# Fitting a nanobody to a HlyC/CorC family transporter

The surface that this nanobody covers on its target, a HlyC/CorC family transporter, is built around an exposed strand edge. Short helices and loops flank the strand, mixing hydrophobic side chains with charged ones. All structures and binding effects described here are computed estimates, and none has been tested by experiment.

Target sequence: MTIEDVMVPRADIVALSAAAPLEEVVAAVEQSRHSRLPLFEKDLDRIVGMIHVKDVLAHIGKPNTPSLKDLAREVLFVSPAMLVLDLLLEMRLKRTHMALVVDEFGGIDGLATIEDLVEEIVGDIEDEHDIAEPPQLETRPDGTLVADARATLEDFEAAVGEVLTDDEREDLDTLGGLVFNLVGRVPSRGELVSHPSGLEFEVLDSDPRRLKRLRVRNLPADE

Starting nanobody: EVQLVESGGGVVQPGGSLRLSCAASGFTISDSNMYWYRQAAGIERELIASIIPGDSTFYVDSVKGRFTISRDNSENTMYLQMNSLRAEDTGLYYCAKAKKPSYYVRLSYSDADYWGQGTLVTVSS

A model of the two together, with the target as the first chain:
Amino acid sequence: MTIEDVMVPRADIVALSAAAPLEEVVAAVEQSRHSRLPLFEKDLDRIVGMIHVKDVLAHIGKPNTPSLKDLAREVLFVSPAMLVLDLLLEMRLKRTHMALVVDEFGGIDGLATIEDLVEEIVGDIEDEHDIAEPPQLETRPDGTLVADARATLEDFEAAVGEVLTDDEREDLDTLGGLVFNLVGRVPSRGELVSHPSGLEFEVLDSDPRRLKRLRVRNLPADE
Amino acid sequence: EVQLVESGGGVVQPGGSLRLSCAASGFTISDSNMYWYRQAAGIERELIASIIPGDSTFYVDSVKGRFTISRDNSENTMYLQMNSLRAEDTGLYYCAKAKKPSYYVRLSYSDADYWGQGTLVTVSS
């Protein structure tokens, strides 16, 4: 996977003029909805750095106003053929958050941010855990059930038998919602969550915002 | 109150030149984001050039190096100098104005809100 495959192309770059007055920058960032913008002089082929809105906010209303160029942070300039993982490593080493993708003539073909590249890596990790196209619920040879947290409680009980309360069936829609309700927060990977029925949920994958995959133990015996 | 009037269109041979003008009234052209668009038959209008406060200019790849956007603030007029014209440059050319000035740019989109009537450019031998 190369930078060319994942970059924001030139036509979609949102860039800020170095000629902008400092007082106008907050409004421009609010209108564009970007907190980090490349800074240009004359045209898009002359990028002189990157502006982060927080760096500008520190100077609003003060008597000595630096230029945007003085506040600009450094960017990397890279080839479209560069590999995503190689760029991530270089960004970490140089502590940069934005790379401009340049052609053989020095023109700007696109840009990439460290956040965008991280999202590509995180997505690939999730795909590796999903090697087969499994059903949302998969019984394992050891007698446990591996489930996508988005599996419905209806499908869950179809697979394992009626183990939930009437209130849970009425009030909750998914396994993820059930586990969240039991704990009152999104539990971390590796955490065990007990259900009053005797079931035990092991968190196989989560992020701070949501559960992704679970292992269910102590399933009712088929005998 | 805001008016944009294009002129300078016509018929020209391939390799030739034309200069389009956009006379503005009801606002100060130097304080605005201004655009040239063109529309060939059967397709959507396309943004081809922009000029923003501070006189930064932007062009799509198909016209870069051949077309030059400029403005004369004393005449409140914007220009498009078109050189090395090709058959594919044929179309209806519009000048346009953003509703609000801005200090950022995106080539794939503009916030054009006011439009002229257009001037026809035909490139044929």
């Amino acid at each position: 996977m190369t930078i060319e495959d994942v970059m924001v192309p030139r036509a979609d770059i949102v860039a800020l003029s170095a000629a902008a007055p400092l007082e106008e920058v907050v409004a421009a960032v609010e209108q564009s909805r970007h907190s980090r913008l490349p800074l240009f002089e004359k045209d898009l082929d002359r990028i002189v750095g990157m502006i982060h809105v927080k760096d500008v906010l520190a100077h609003i209303g003060k008597p000595n106003t630096p230029s945007l160029k003085d506040l600009a942070r450094e960017v990397l300039f890279v080839s479209p053929a560069m590999l995503v993982l190689d760029l991530l490593l270089e960004m970490r080493l140089k502590r940069t958050h934005m790379a401009l993708v340049v052609d053989e003539f020095g023109g700007i073909d696109g840009l990439a941010t460290i956040e965008d590249l991280v999202e590509e890596i995180v997505g690939d990790i999730e795909d590796e855990h999903d090697i087969a196209e499994p059903p949302q619920l998969e019984t394992r040879p050891d007698g446990t059930l591996v489930a996508d947290a988005r599996a419905t409680l209806e499908d869950f009980e179809a697979a394992v038998g009626e183990v939930l309360t009437d209130d849970e069936r009425e009030d909750l829609d998914t396994l993820g919602g059930l586990v969240f309700n039991l704990v009152g927060r999104v539990p971390s990977r590796g955490e065990l969550v007990s259900h009053p029925s005797g079931l035990e949920f092991e968190v196989l994958d989560s992020d701070p915002r949501r559960l992704k995959r679970l292992r269910v133990r102590n399933l009712p015996a088929d005998e | 109150e805001v008016q944009l009037v294009e002129s300078g269109g016509g018929v020209v041979q391939p390799g030739g030149s034309l200069r389009l003008s956009c006379a503005a009234s009801g606002f100060t052209i130097s304080d605005s984001n201004m655009y040239w668009y063109r529309q060939a038959a059967g397709i959507e209008r396309e943004l081809i050039a922009s000029i923003i406060p501070g006189d930064s200019t932007f062009y799509v790849d198909s016209v870069k190096g051949r077309f030059t956007i400029s403005r004369d603030n004393s005449e409140n007029t914007m220009y498009l100098q078109m050189n090395s014209l090709r058959a594919e440059d044929t179309g209806l050319y519009y000048c346009a104005k953003a509703k609000k000035p801005s200090y950022y740019v995106r080539l794939s989109y503009s916030d054009a809100d006011y439009w002229g009537q257009g001037t026809l450019v035909t490139v044929s031998s």

Residues are numbered sequentially along each chain, without an antibody numbering scheme. The binder's third complementarity-determining region, CDR3, forms backbone hydrogen bonds with target Ala11, Ala15 and Ser17, while CDR2 lies against target Phe40 and the following loop. Each round mutates the template, meaning the best design so far.

## The CDR2 edge and the CDR3 strand

Round 1 changes binder Ser56, which rests against target Phe40 and Lys42, to Leu. The mutation is predicted to make the nanobody a far looser binder, so the starting design remains the template. The variant has no reliable modeled pose, but one possibility is that leucine is too bulky for this site.

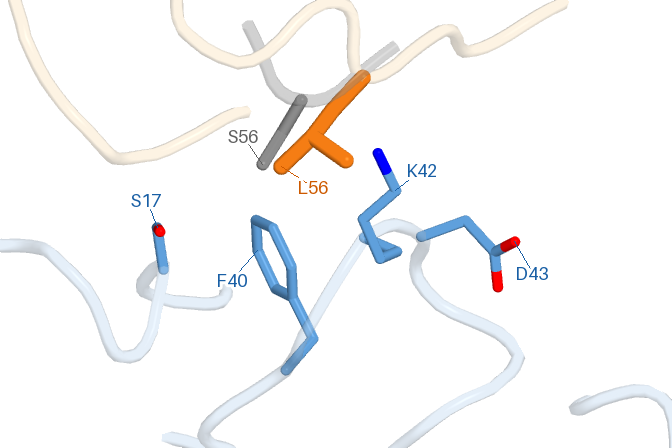
Binder Ser56 to Leu near target Phe40 and Lys42, with the old side chain gray, the new one orange and target residues blue. Dashes in these pictures mark polar contacts in a single prediction; a bond that most other predictions lack is treated as absent in the text.

Round 2 combines binder Phe58 to Arg with Leu107 to Tyr. The phenylalanine touches target Phe40, Asp43 and Leu44, and the leucine touches target Arg10, Ala11 and Leu44. The template is expected to remain much the better binder and is kept. No dependable complex emerges. Both mutations bring polar groups toward target Leu44, which may spoil hydrophobic packing, although their effects cannot be separated.

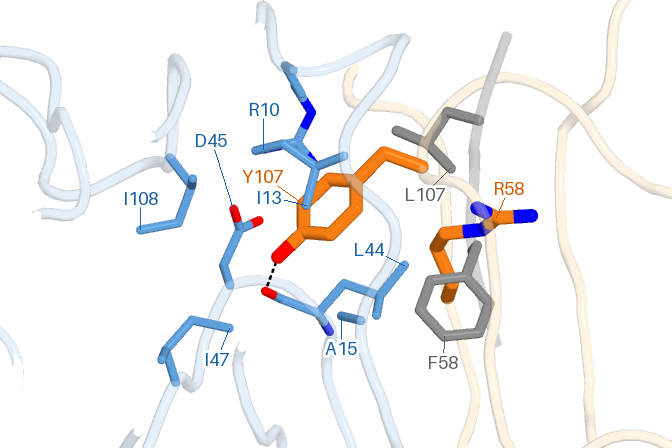
Binder Phe58 to Arg and Leu107 to Tyr, with target Arg10, Leu44 and Asp45.

Round 3 pairs binder Tyr103 to Ala with Leu107 to His. The tyrosine lies against target Ala20, Pro21 and Glu24, while the leucine sits by target Arg10, Ala11 and Leu44. Predicted binding falls sharply, and neither mutation is retained. The variant cannot be placed with confidence. Loss of the tyrosine ring, added polarity at position 107, or both could be responsible.

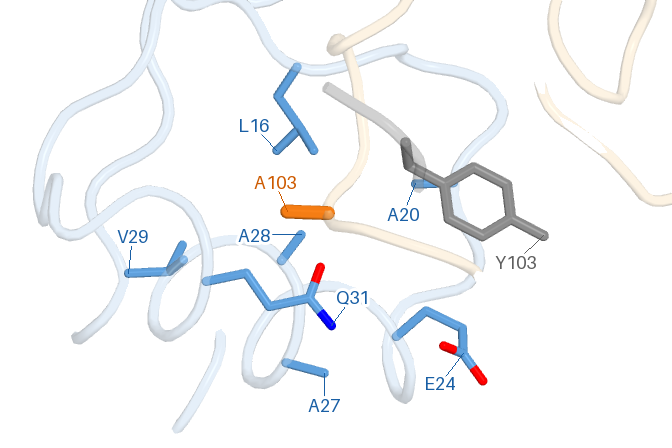
Binder Tyr103 to Ala, with the variant laid onto the earlier design's pose near target Leu16, Ala20 and Glu24.

## Around target Ser17 and Phe40

Round 4 changes binder Gly54, which has no stable contact with the target, to Asp. This is predicted to give a tighter binder, and the variant becomes the template. Asp54 forms a hydrogen bond with target Ser17. The gain probably comes from reaching a polar partner that glycine, lacking a side chain, leaves unused.

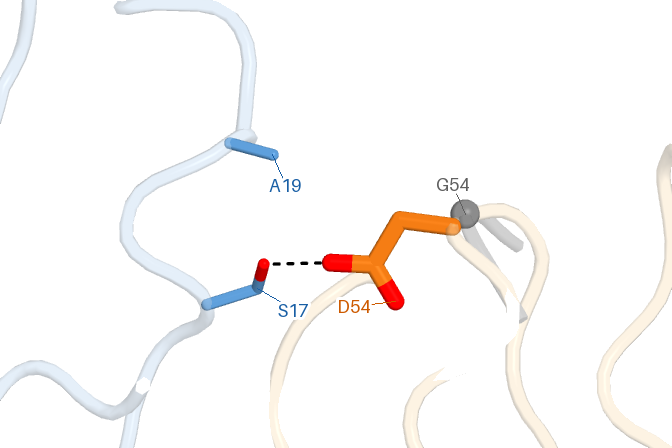
Binder Gly54 to Asp beside target Ser17 and Ala19.

Round 5 changes binder Tyr103 to Asn, replacing a residue that now packs against target Ser17, Ala20, Pro21 and Glu24. The template is predicted to bind far better and stays in place. Asn103 keeps the backbone bond to Ser17 and hydrogen bonds to Glu24, but no longer packs against Ser17 or Pro21. Farther along, binder Arg106 loses target Asp12, and binder Leu107 loses its backbone bond to target Ala11. A ring at position 103 may therefore help seat the whole loop.

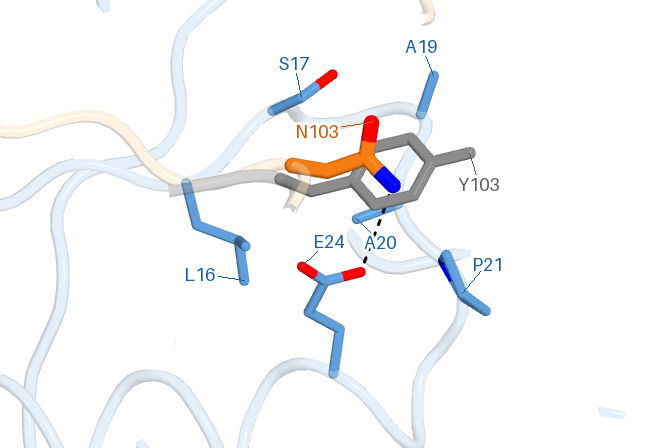
Binder Tyr103 to Asn among target Ser17, Ala20, Pro21 and Glu24.

Round 6 changes binder Ser56, still against target Phe40 and Lys42, to Gln. Computed binding drops steeply, so serine stays. The model offers no trustworthy pose. Since polar glutamine fares as poorly as nonpolar leucine, size is a likelier obstacle than polarity.

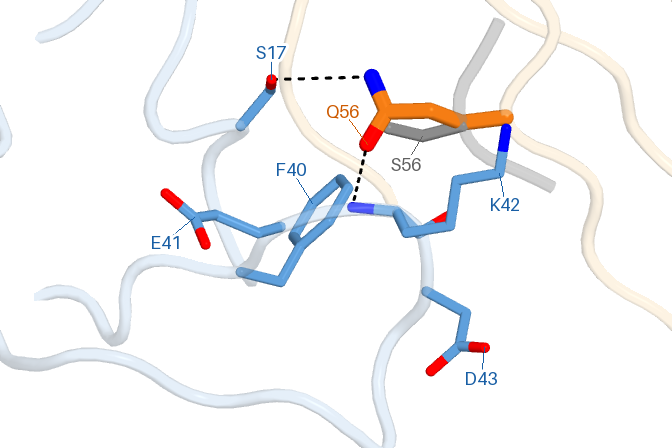
Binder Ser56 to Gln near target Phe40, Glu41 and Lys42.

Round 7 changes binder Ile52, a packing partner of target Phe40, to Met. The predicted result is a looser binder, and the template is unchanged. Met52 still touches Phe40, and binder Tyr104 gains contact with target Val14 and Ala27, so the contacts do not explain the loss. The more flexible methionine may cost more to hold in place.

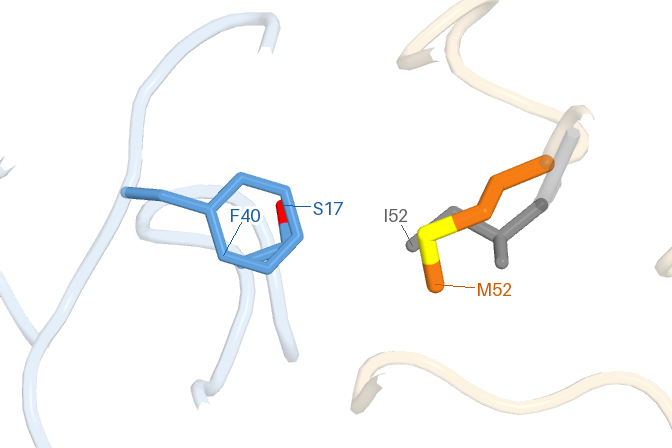
Binder Ile52 to Met with target Ser17 and Phe40.

## The central strand and its flanks

Round 8 changes binder Arg106, which lies against target Asp12 and Val14, to Tyr. The template is expected to be the better binder and is retained. Tyr106 keeps both contacts and adds target Gln31, while binder Tyr104 gains target Val14. Removing a positive charge near the acidic Asp12 may outweigh this extra packing.

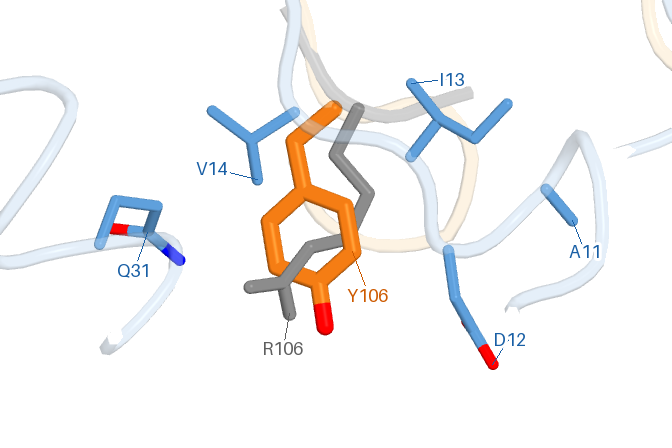
Binder Arg106 to Tyr beside target Asp12, Val14 and Gln31.

Round 9 combines binder Asp31 to Thr with Phe58 to Ile. The aspartate, in CDR1, makes no lasting target contact, whereas the phenylalanine touches target Phe40, Asp43 and Leu44. Predicted binding goes up, and both mutations enter the template. Thr31 also lacks a steady partner, and Ile58 touches only Leu44. The backbone of binder Tyr59 gains a hydrogen bond to target Arg10, while binder Asp61 approaches the like-charged target Asp109. A smaller hydrophobic residue may let CDR2 settle better, but removal of the CDR1 charge could also contribute.

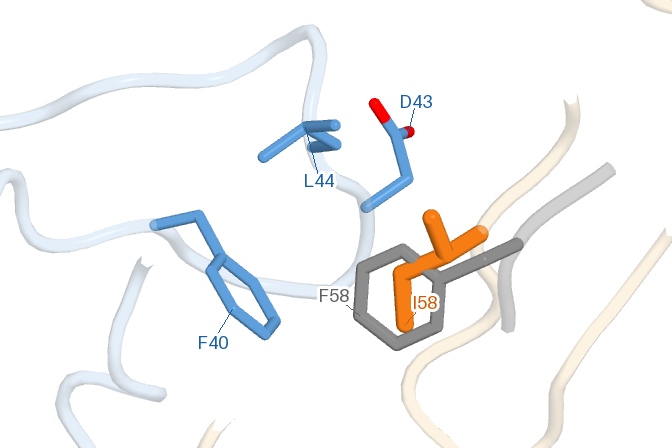
Binder Phe58 to Ile with target Phe40, Asp43 and Leu44.

Round 10 changes binder Tyr59 to Leu and Tyr103 to Leu. The first bonds through its backbone to target Arg10, and the second covers target Ser17, Ala20, Pro21 and Glu24. Together the mutations are predicted to loosen binding, and both are set aside. The backbone bonds survive at both positions, but Leu103 packs only against Ala20, and binder Asp54 loses a contact with target Ala19. This again suggests a preference for a flat ring at 103, though position 59 may share the blame.

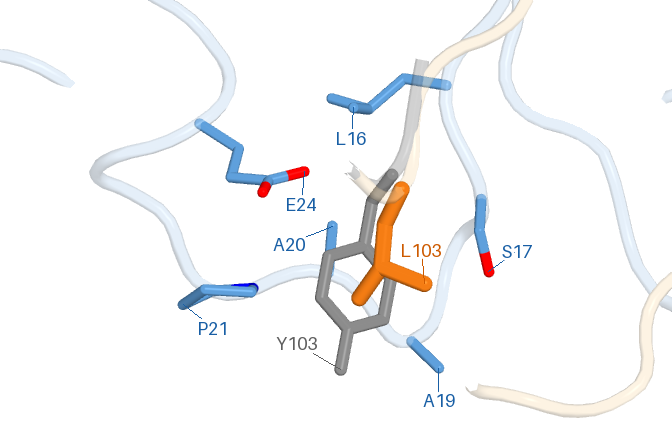
Binder Tyr103 to Leu near target Ser17, Ala20, Pro21 and Glu24.

Round 11 pairs binder Thr57 to Ala with Tyr104 to His. The threonine shares a backbone hydrogen bond with target Lys42, and the tyrosine touches target Leu16, Ala27, Ala28 and Gln31. The variant roughly matches the template in predicted binding and does not replace it. Ala57 preserves the backbone bond, which needs no particular side chain. His104 gives up Ala27 but hydrogen bonds to Gln31, and binder Asp61 is no longer close to target Asp109. These changes may offset one another.

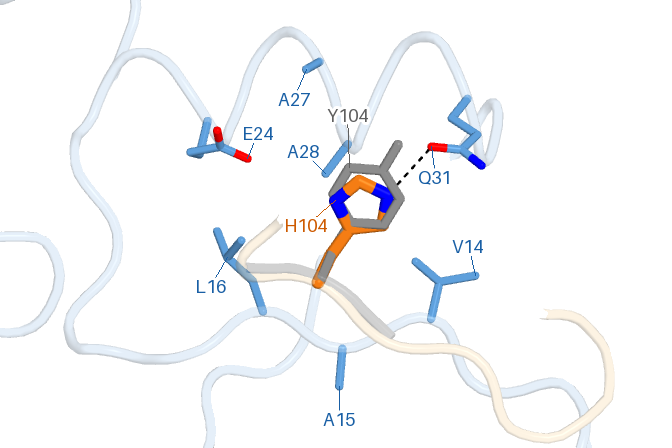
Binder Tyr104 to His among target Leu16, Ala27, Ala28 and Gln31.

Round 12 combines binder Val105 to Phe with Arg106 to Leu. The valine pairs with the backbone of target Ala15 and touches target Phe40, while the arginine contacts target Asp12 and Val14. Modeled binding goes down by a large margin, leaving the template as it is. Both new residues keep those contacts, but binder Ile52 loses Phe40. The larger ring may crowd Ile52 away, and the lost charge at 106 may matter as in round 8.

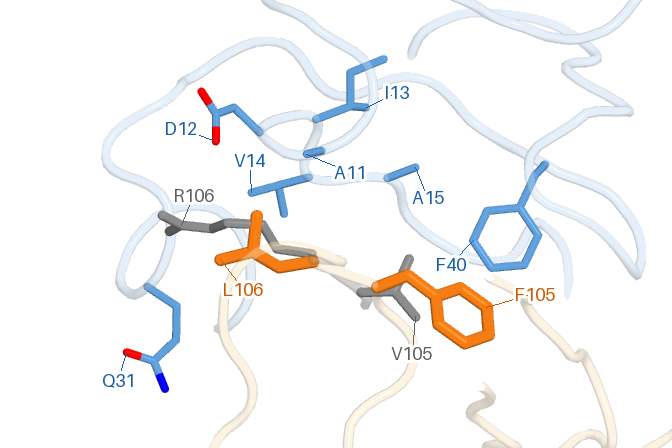
Binder Val105 to Phe and Arg106 to Leu, with target Asp12, Val14, Ala15 and Phe40.

## The two ends of the target strand

Round 13 changes binder Asp54, which hydrogen bonds to target Ser17 and touches target Ala19, to Thr. The mutation is predicted to make a looser binder, so aspartate stays. Thr54 retains both contacts. Elsewhere, target Leu44 exchanges binder Ile58 for Leu107, binder Tyr59 loses its bond to target Arg10, and binder Asp61 parts from target Asp109. Aspartate may be the stronger hydrogen bond acceptor or may position CDR2 better.

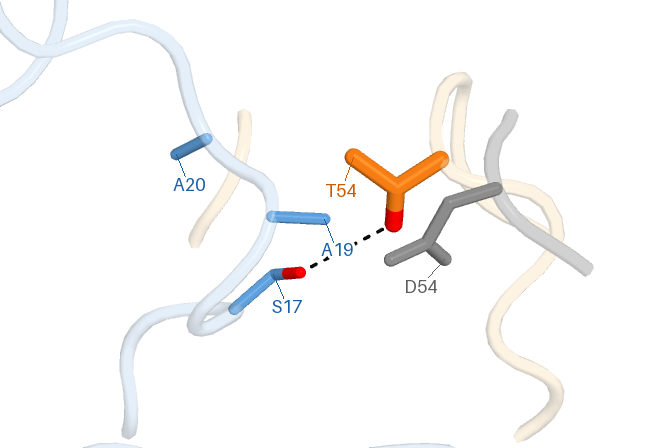
Binder Asp54 to Thr beside target Ser17, Ala19 and Ala20.

Round 14 changes binder Tyr103 to His and Ser108 to His. The tyrosine covers target Ser17, Ala20, Pro21 and Glu24, and the serine hydrogen bonds to target Ala11 and Asp12. The variant is predicted to outperform the template as a binder and takes its place. His103 loses Pro21 but keeps the other contacts and adds a side-chain hydrogen bond to Glu24. His108 simply rests against Ala11.

The rest of the interface shifts too. Binder Ser56 bonds to the backbone of target Lys42, and binder Tyr104 reaches target Ser32. Binder Tyr59, Asp61 and Arg106 part from target Arg10, Asp109 and Asp12, respectively. Histidine may suit position 103 by uniting a ring with a hydrogen bond to Glu24, but neither mutation can be credited alone.

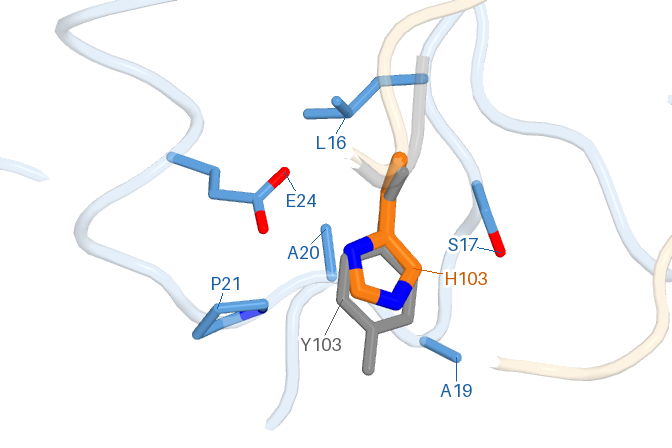
Binder Tyr103 to His near target Ser17, Ala20 and Glu24, with the earlier binder laid onto the variant's pose.

Round 15 changes binder His108, which touches only target Ala11, to Lys. Predicted binding declines greatly, and histidine is kept. Lys108 forms a backbone bond with Ala11 and a salt bridge with target Asp12. The binder also gains contacts with target Arg10, Leu16 and Pro21, but loses the Ser56 bond to target Lys42 and its packing against target Ser17 and Ser32. These exchanges do not readily explain so large a loss, and they show that a new salt bridge need not improve a design.

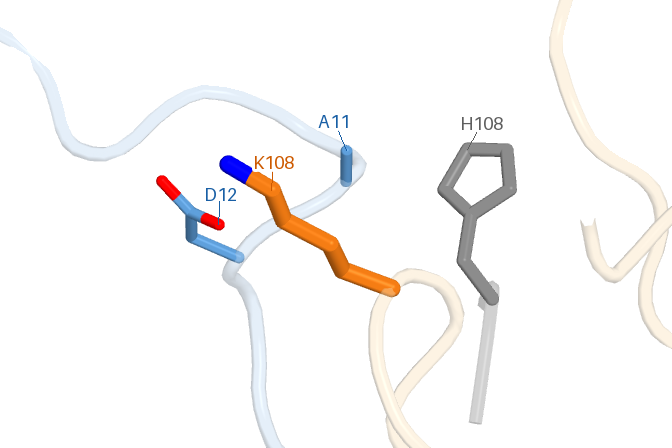
Binder His108 to Lys with target Ala11 and Asp12.

## The interface as a whole

The best design comes from round 14 and is predicted to bind far better than the starting nanobody. It carries Asp31 to Thr, Gly54 to Asp, Phe58 to Ile, Tyr103 to His and Ser108 to His.

Final nanobody: EVQLVESGGGVVQPGGSLRLSCAASGFTISTSNMYWYRQAAGIERELIASIIPDDSTIYVDSVKGRFTISRDNSENTMYLQMNSLRAEDTGLYYCAKAKKPSHYVRLHYSDADYWGQGTLVTVSS

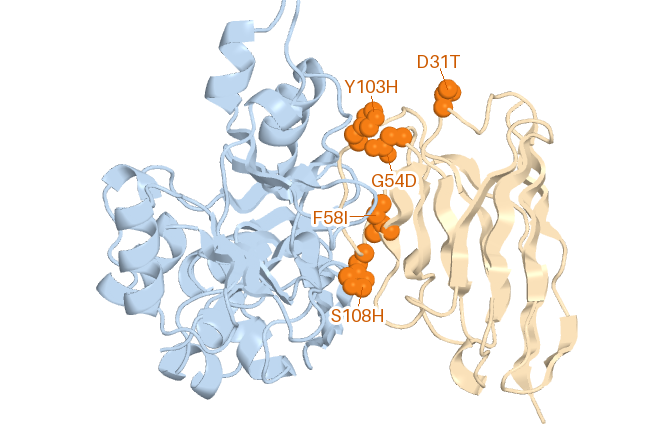
The final complex, with the target pale blue, the binder pale orange and side chains that differ from the start shown as orange spheres.

The predictions favor a binder whose backbone at positions 57, 103 and 105 pairs with target Lys42, Ser17 and Ala15, respectively. Around these bonds, binder Ile52, Ile58, Val105 and Leu107 cover target Phe40 and Leu44 with branched hydrophobic side chains. CDR2 does best with a small residue at 56 and an aspartate at 54 facing target Ser17. In CDR3, the favored pattern has rings at 103 and 104, arginine at 106 and histidine over lysine at 108.

The same predictions argue against larger side chains at 56, methionine at 52 and loss of the ring at 103. More tentatively, because the evidence comes from paired mutations, they discourage extra bulk at 105, a positive charge at 58 and polar rings at 107.